Side-chain swaps in a minibinder against a CENP-V/GFA domain protein

The target was a CENP-V/GFA domain-containing protein from Rhodobacterales, possibly one domain of a longer chain. Its binding site combined a methionine-rich helical surface with neighbouring loops and a stretch of strand.

Target sequence: MTEVPWSCRCGAVHGTVSVERRSGTPVVCHCDSCVRAQRHFGVEATRTEGVAIYQTTPDRVSITAGADHLGLGRLTPKGAFRWFTTCCNTQLGVSSTTPKFAFIGFVQTIFPDTSALGRARTHAYVPQAGGADKHTRLMPSIMAVMSRSVSALTSGRWKDTPFFDVDTGAPVASPQVLPRDAGRQ

Starting binder, 67 residues: DDDDDEFEEELARRFLSFLDSLMENDDAEEIARRELRELEAILADPDTSPRDRRYVAFFIRFLRALL

Predicted structure:
């Protein structure tokens, strides 16, 4: 087991992710939403390169400092929860809107050292010249995500989360629809 | 087997699309119940391979745990 440190841009919000075999899945997501979210938070991103993600469960996440600086956004009124830091507008990751689906996908740009996270073999939503997006090695990653979610539900570990008040189901920050940069293109 | 690989890929695309909907929708319970019915039909199809049955059965367990 390795505690892998992460931090926002300014350092005020930082913590660790507990990493061991099968604890998470590194993937590269090329979808428009992941790219737009990174760009919104000031990170250069393209659909061709994709966004490196480390998917894990919230019980493995420790916020060591700065939890009062957590912000929560959505790209659309019903979009996924996108966690960021209000101190320096660093995107941390994406979760579901319910704590029962124990899912957090961290953008890997918050980790100074990604070597312990493993090498991504899954690429989701890879753009194609003339055609629908393609995915590679998708099923192993999906099965791993679902397996971790079921395990978190049956063990009760889904309740160990820094992102939700599990008694109410409410997130620890108020979600806001993030403004689009319509005037700047 | 090429046929198994093609159906497995289609099933993976279906699962990914559903997980995206679950992440992006406040009506997750209704969406999950609909998906559950469709997956149970696939499980009941005698032509579904044993490997694909295990994938579908596991996804059904996942949906039921969430509901």
């Amino acid at each position: 087991m390795t505690e892998v440190p992460w931090s926002c841009r300014c350092g005020a919000v930082h913590g660790t992710v507990s990493v061991e075999r099968r604890s998470g899945t590194p993937v590269v997501c090329h979808c428009d939403s992941c790219v737009r979210a990174q760009r919104h938070f000031g990170v250069e991103a393209t659909r061709t390169e994709g966004v490196a993600i480390y998917q894990t469960t919230p019980d493995r996440v420790s916020i060591t400092a700065g939890a009062d600086h957590l912000g929560l956004g959505r790209l659309t009124p019903k979009g996924a929860f996108r966690w960021f830091t209000t101190c320096c507008n660093t995107q941390l990751g994406v979760s579901s809107t319910t704590p029962k689906f124990a899912f957090i996908g961290f953008v890997q740009t918050i980790f100074p050292d990604t070597s312990a996270l493993g090498r991504a073999r899954t690429h989701a939503y890879v753009p194609q010249a003339g055609g629908a997006d393609k995915h590679t090695r998708l099923m192993p990653s999906i099965m791993a995500v679902m397996s971790r979610s079921v395990s978190a539900l049956t063990s009760g570990r889904w309740k160990d989360t820094p992102f939700f008040d599990v008694d109410t189901g409410a997130p620890v920050a108020s979600p806001q629809v993030l403004p689009r940069d319509a005037g700047r293109q | 087997d090429d046929d198994d690989d093609e159906f497995e890929e289609e099933l993976a695309r279906r699962f990914l699309s559903f997980l995206d909907s679950l992440m992006e929708n406040d009506d997750a319970e209704e969406i999950a119940r609909r998906e559950l019915r469709e997956l149970e039909a696939i499980l009941a199809d005698p032509d579904t391979s044993p490997r694909d049955r295990r994938y579908v059965a596991f996804f059904i367990r996942f949906l039921r745990a969430l509901l």

The binder began with its first and third helices against target Met139, Ile142, Met146 and Phe101, while the loop after its first helix reached toward target Arg74. Nothing was measured experimentally; all structures and binding effects were computational predictions. In each trial, a script made swaps in the template, meaning the best binder so far.

1. For p.Leu19Ala/p.Asp26Glu, the predicted change in binding was a large decrease. In the template, Leu19 on the first helix rested against target Phe101 and Ile142, and Asp26 in the loop formed a salt bridge with target Arg74. Alanine removed most of a hydrophobic side chain, while glutamate kept the charge but lengthened its reach. The variant could not be placed reliably on the target, and either swap may have been responsible.

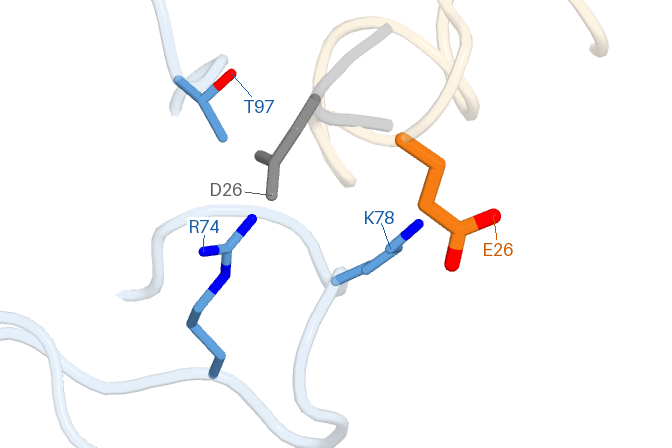
The p.Asp26Glu swap near target Arg74, Lys78 and Thr97, with the variant laid onto the earlier pose (old side chain gray, new orange, target residues blue). These views use one predicted model apiece and draw its polar contacts as dashes; the description keeps to bonds found in a majority of the models.

2. With p.Glu8Ile/p.Leu11Met, the modelled grip on the target loosened sharply. Both first-helix positions had leaned on target Met139. Ile8 still did, but Met11 only grazed it. A flexible methionine may have fitted less snugly than leucine, though the swaps were not tested separately.

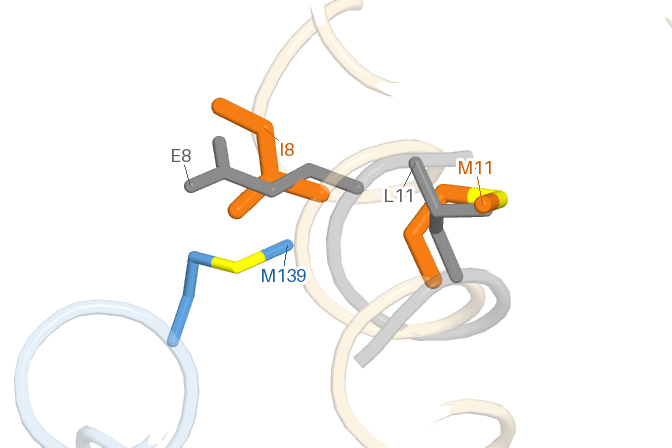
The p.Glu8Ile/p.Leu11Met swaps beside target Met139.

3. Computed against the template, p.Glu9Phe came out about level for binding. Glu9, on the first helix, had made no lasting contact, whereas the new ring lay against target Met139. The backbone of binder Asn25 also gained a hydrogen bond to target Thr97, but binder Glu8 lost its hold on Met139. The changes may have cancelled out, and the template stayed.

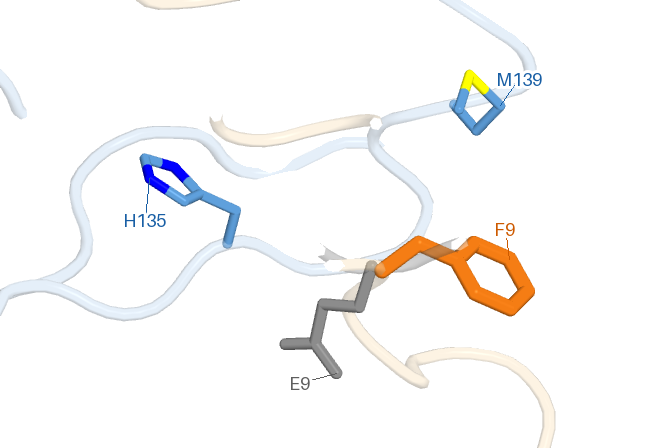
The p.Glu9Phe swap with target His135 and Met139.

4. The p.Ala28Leu swap strengthened the predicted interaction. Ala28, on the second helix, had no steady contact with the target, but the longer leucine reached target Thr98, whose methyl group offers a small nonpolar surface. Binder Asp26 gained a hydrogen bond to target Thr97, while binder Glu8 came away from target Met139. The added packing plausibly extended the interface, and this variant became the template.

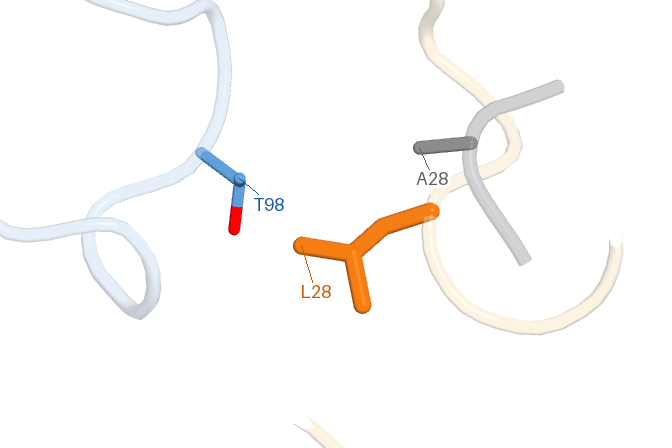
The p.Ala28Leu swap beside target Thr98.

5. Between p.Asp3Lys and the template, predicted binding was essentially a tie. The swap reversed a charge near the start of the first helix, where neither side chain engaged the target. It was not kept.

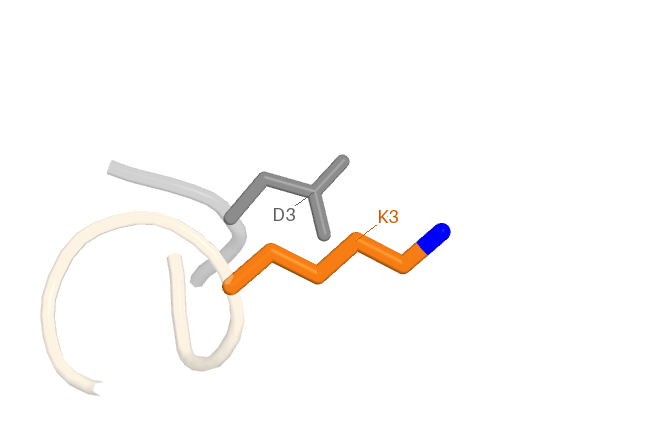
The p.Asp3Lys swap, with no target residue close enough to draw.

6. After p.Ala12Ser/p.Arg14Tyr, modelled binding deteriorated badly. On the first helix, Ala12 had nestled against target Leu138 and Met139, but serine merely brushed Met139 and Ile142. Position 14 had no steady contact either way. The binder shifted, restoring its Glu8 contact but separating its Arg13, Phe15 and Leu19 from target His135, Met139 and Ile142, respectively. A hydroxyl may have been unwelcome on this oily patch, although the tyrosine could also have contributed.

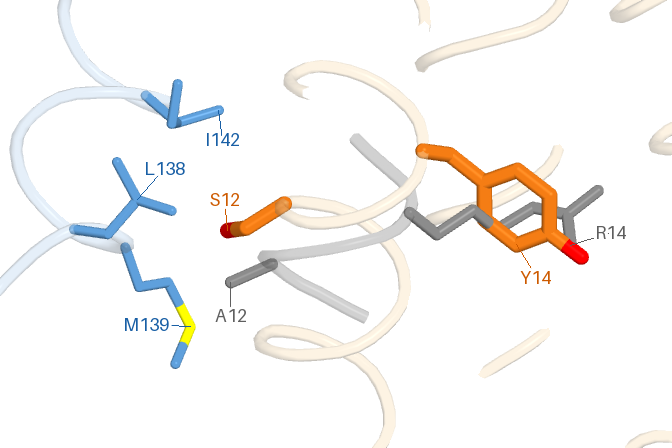
The p.Ala12Ser/p.Arg14Tyr swaps with target Leu138, Met139 and Ile142.

7. For p.Asn25Tyr/p.Ala65Ile, the computed effect was a steep fall in binding. The backbone of loop residue Asn25 had hydrogen-bonded to target Thr97, whereas tyrosine just skimmed target Lys78. On the third helix, Ile65 met target Leu153 as alanine had. Binder Leu19 and Phe58 lost contact with target Ile142 and Met143, respectively, and the backbone of binder Leu66 lost its hydrogen bond to target Lys100. Extra bulk at either position may have unseated the helices.

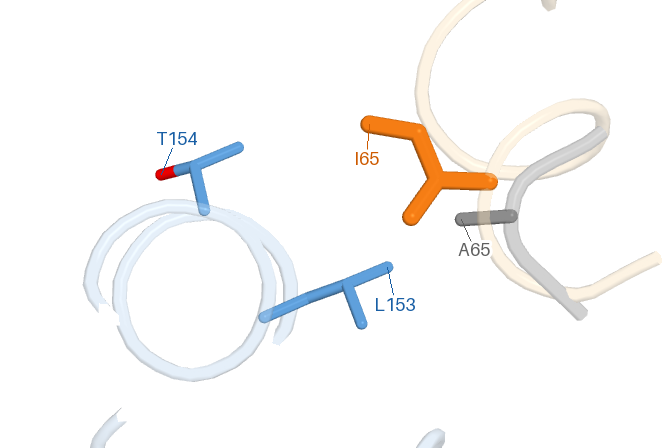
The p.Ala65Ile swap near target Leu153 and Thr154, with the old binder laid onto the new pose.

8. With p.Asp20Ile/p.Arg61Leu, the predicted grip tightened. On the first helix, Asp20 had hydrogen-bonded to target Tyr125, and isoleucine packed against that residue instead. On the third helix, Leu61 gave up arginine's contact with target Val150, and elsewhere binder Met23 left target Val94. Nonpolar packing may have suited the tyrosine better than a carboxylate, which is costly to strip of water, but neither swap could be credited alone. Both joined Leu28 in the new template.

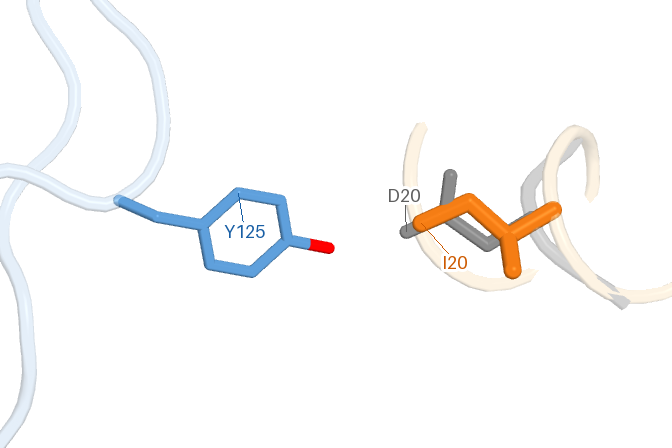
The p.Asp20Ile swap beside target Tyr125.

9. Computed against the updated template, p.Leu66Arg was strongly negative for binding. Leu66, at the end of the third helix, had sat against target Phe101 and Leu153, with its backbone hydrogen-bonded to target Lys100. The arginine variant had no dependable bound position. Putting a positive charge into a hydrophobic contact, close to a lysine, was the likely problem.

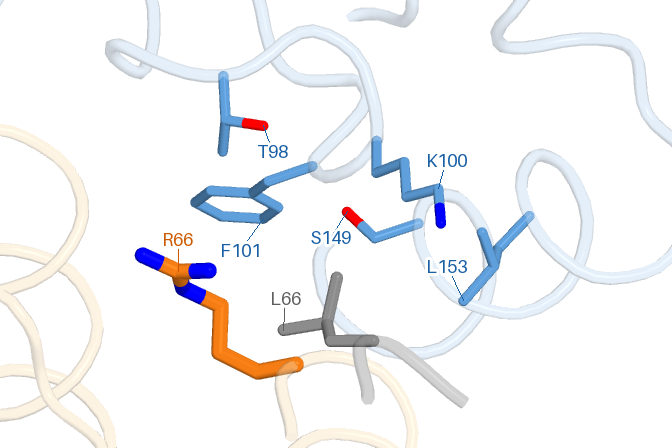
The p.Leu66Arg swap with target Thr98, Lys100, Phe101, Ser149 and Leu153.

10. The p.Met23Leu/p.Asp26Pro pair greatly weakened the predicted interaction. Met23, at the end of the first helix, had spanned target Ala80, Ser95, Ser96, Phe101 and Phe103, and the shorter, branched leucine no longer reached Ala80 or Ser95. Proline gave up the loop's salt bridge to target Arg74 and scarcely met target Thr97. Binder Arg13 also lost its hydrogen bonds to target His135 and the backbone of Asp133. Both swaps probably cost something.

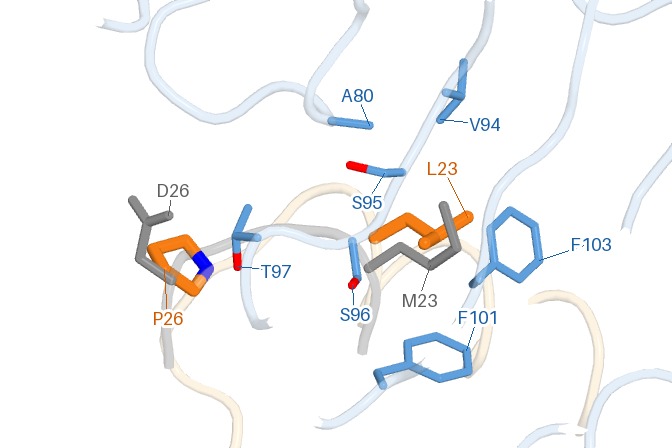
The p.Met23Leu/p.Asp26Pro swaps with target Ala80, Val94, Ser95, Ser96, Thr97, Phe101 and Phe103.

11. Between p.Phe59Leu and the template, the predicted binding advantage went to the template by a wide margin. Both side chains on the third helix touched target Met146. Binder Leu19 gained contact with that methionine too, while binder Arg13 lost its hydrogen bond to target His135. These changes hardly explained so large a drop. The ring may have fitted methionine better, or helped brace the binder's own helices.

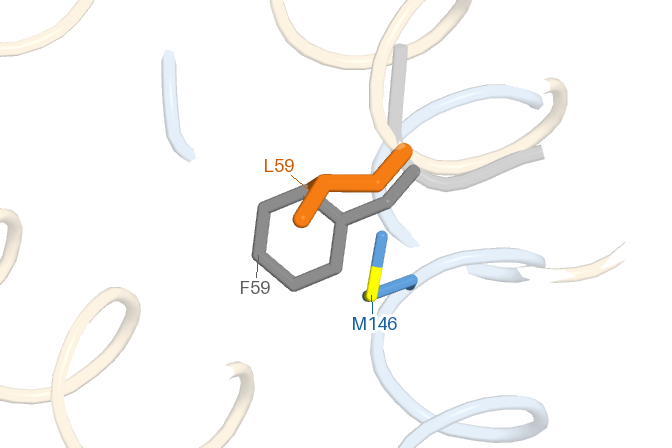
The p.Phe59Leu swap beside target Met146.

12. After p.Asp1Asn/p.Asp26Pro, computed binding deteriorated. The binder's first residue made no steady contact in either form. Pro26 again traded the salt bridge with target Arg74 for a glancing touch on target Thr97. That made proline, uncharged and restrictive to the loop's backbone, the likelier cause.

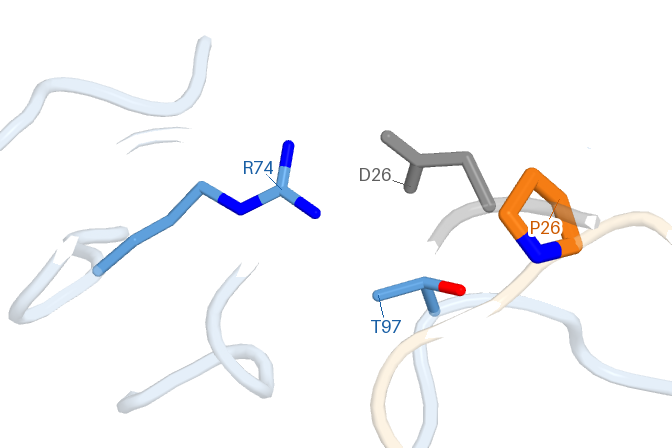
The p.Asp26Pro swap with target Arg74 and Thr97.

13. For p.Asp2Pro/p.Asn25Asp, the predicted change in binding was a large decrease. Position 2 stayed clear of the target. In this template, Asn25 shared a backbone-to-backbone hydrogen bond with target Lys78, which aspartate only grazed. The binder moved, its Arg13 lost both hydrogen bonds, and its Phe15 slid from target Met139 to Met146. A new charge in the already acidic loop may have altered its shape, though proline could have disturbed the first helix.

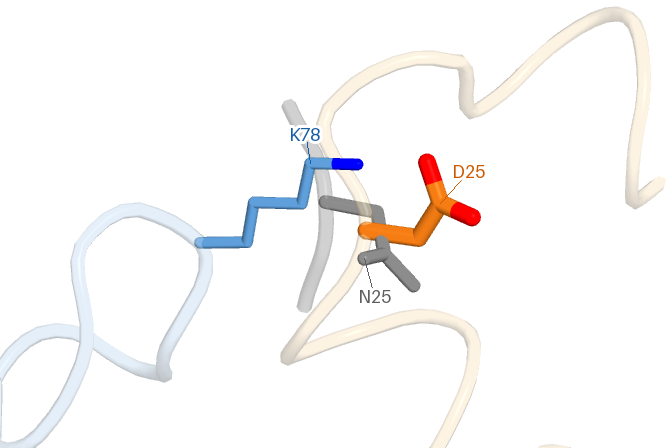
The p.Asn25Asp swap beside target Lys78.

14. With p.Met23Leu/p.Asn25Asp, the modelled grip loosened drastically. The swaps replaced both the methionine lying across target Ala80, Phe101 and their neighbours and the asparagine bonded to target Lys78. No trustworthy complex emerged, so new contacts could not be assigned. Altering two nearby attachment points may have been more than this end of the helix could tolerate.

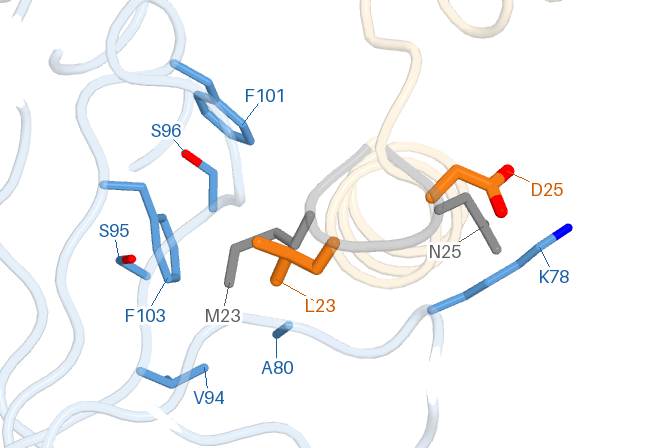
The p.Met23Leu/p.Asn25Asp swaps with target Lys78, Ala80, Val94, Ser95, Ser96, Phe101 and Phe103.

15. Computed against the template, p.Glu10Arg/p.Met23Leu was negative for binding. Position 10, on the first helix, had no lasting contact with either charge. Leu23 once more kept target Ser96, Phe101 and Phe103 but missed Ala80 and Ser95. Leucine was never tested alone here, but its third setback suggested that methionine's length and flexibility mattered.

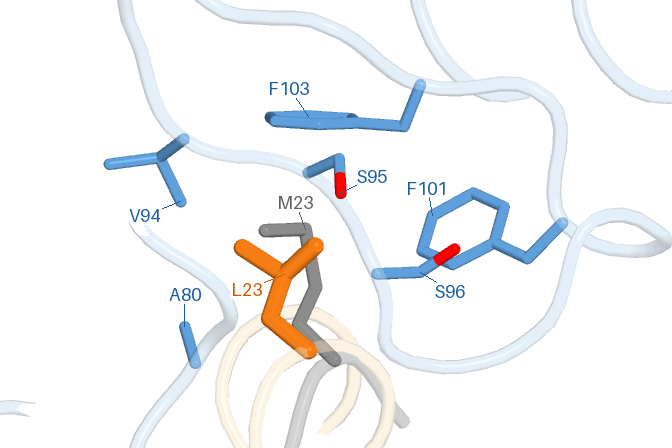
The p.Met23Leu swap with target Ala80, Val94, Ser95, Ser96, Phe101 and Phe103.

16. The p.Glu9Gln/p.Leu22Asn pair severely weakened the modelled interaction. On the first helix, Gln9 lost glutamate's faint contact with target His135. Leu22 had rested on target Phe101, whereas Asn22, in a shifted pose, formed a backbone-to-backbone hydrogen bond with target Ala80. Binder Phe15 and Leu16 found new contacts, but binder Leu11 left target Met139 and binder Arg13 lost its hydrogen bonds. Losing the hydrophobic partner of Phe101 seemed the more probable cause.

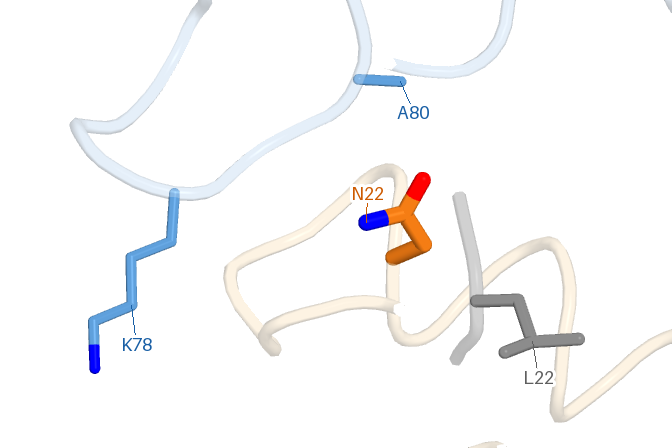
The p.Leu22Asn swap near target Lys78 and Ala80, with the old binder laid onto the new pose.

17. Between p.Ser21Glu and the template, predicted binding was roughly even. Neither serine nor glutamate engaged the target from this first-helix position, so the added charge apparently mattered little. The template was retained.

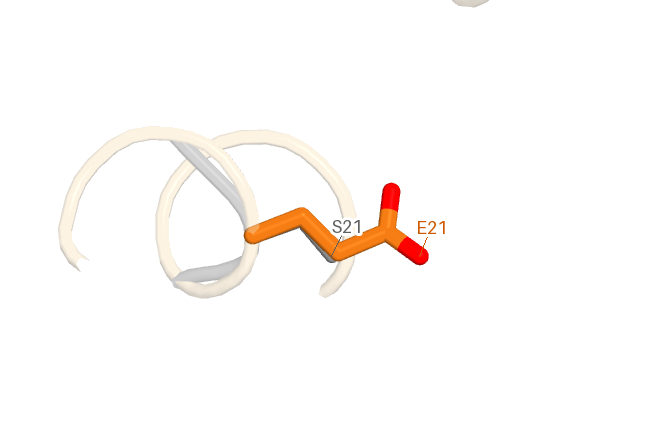
The p.Ser21Glu swap, with no target residue close enough to draw.

The best design overall came from trial 8 and carried p.Asp20Ile/p.Ala28Leu/p.Arg61Leu. It was predicted to bind far better than the starting binder, with a confidently modelled interface.

Final binder: DDDDDEFEEELARRFLSFLISLMENDDLEEIARRELRELEAILADPDTSPRDRRYVAFFILFLRALL

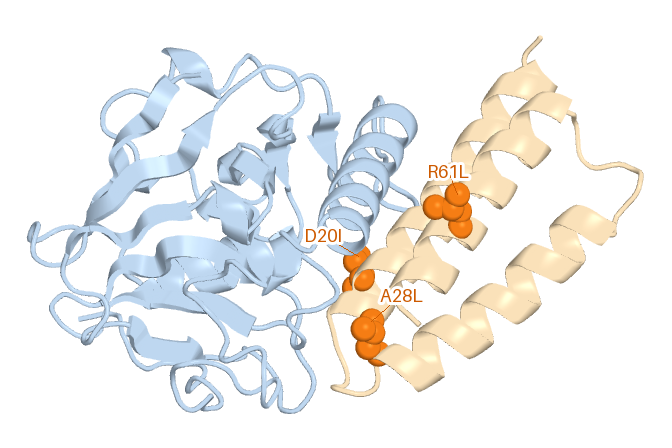
The whole final complex, with the target pale blue, the binder pale orange and the side chains that differ from the start as orange spheres.

For this target, the predictions favored a broad hydrophobic face. Binder Leu11, a small Ala12, Phe15, Leu16 and Leu19 covered the patch around target Leu138, Met139 and Ile142. Aromatic Tyr55, Phe58, Phe59 and Phe62 on the binder lined the target's methionine-rich surface, with the ring at 59 preferred over leucine. Target Phe101 drew leucines at binder positions 22 and 66 and a long, flexible methionine at 23. At the edges, the models favored binder Leu28 against target Thr98, and binder Ile20 against target Tyr125, the latter tested only together with Leu61.

The polar contacts worth keeping in the models joined binder Arg13 to target Asp133 and His135, binder Asn25 to the backbone of target Lys78, and binder Asp26 to target Arg74. Charge changes at binder positions 3 and 21 made little difference. The predictions argued against polar or charged side chains on the hydrophobic face, against shortening its side chains, and against disturbing the loop at 25 and 26, although much of that evidence came from paired swaps.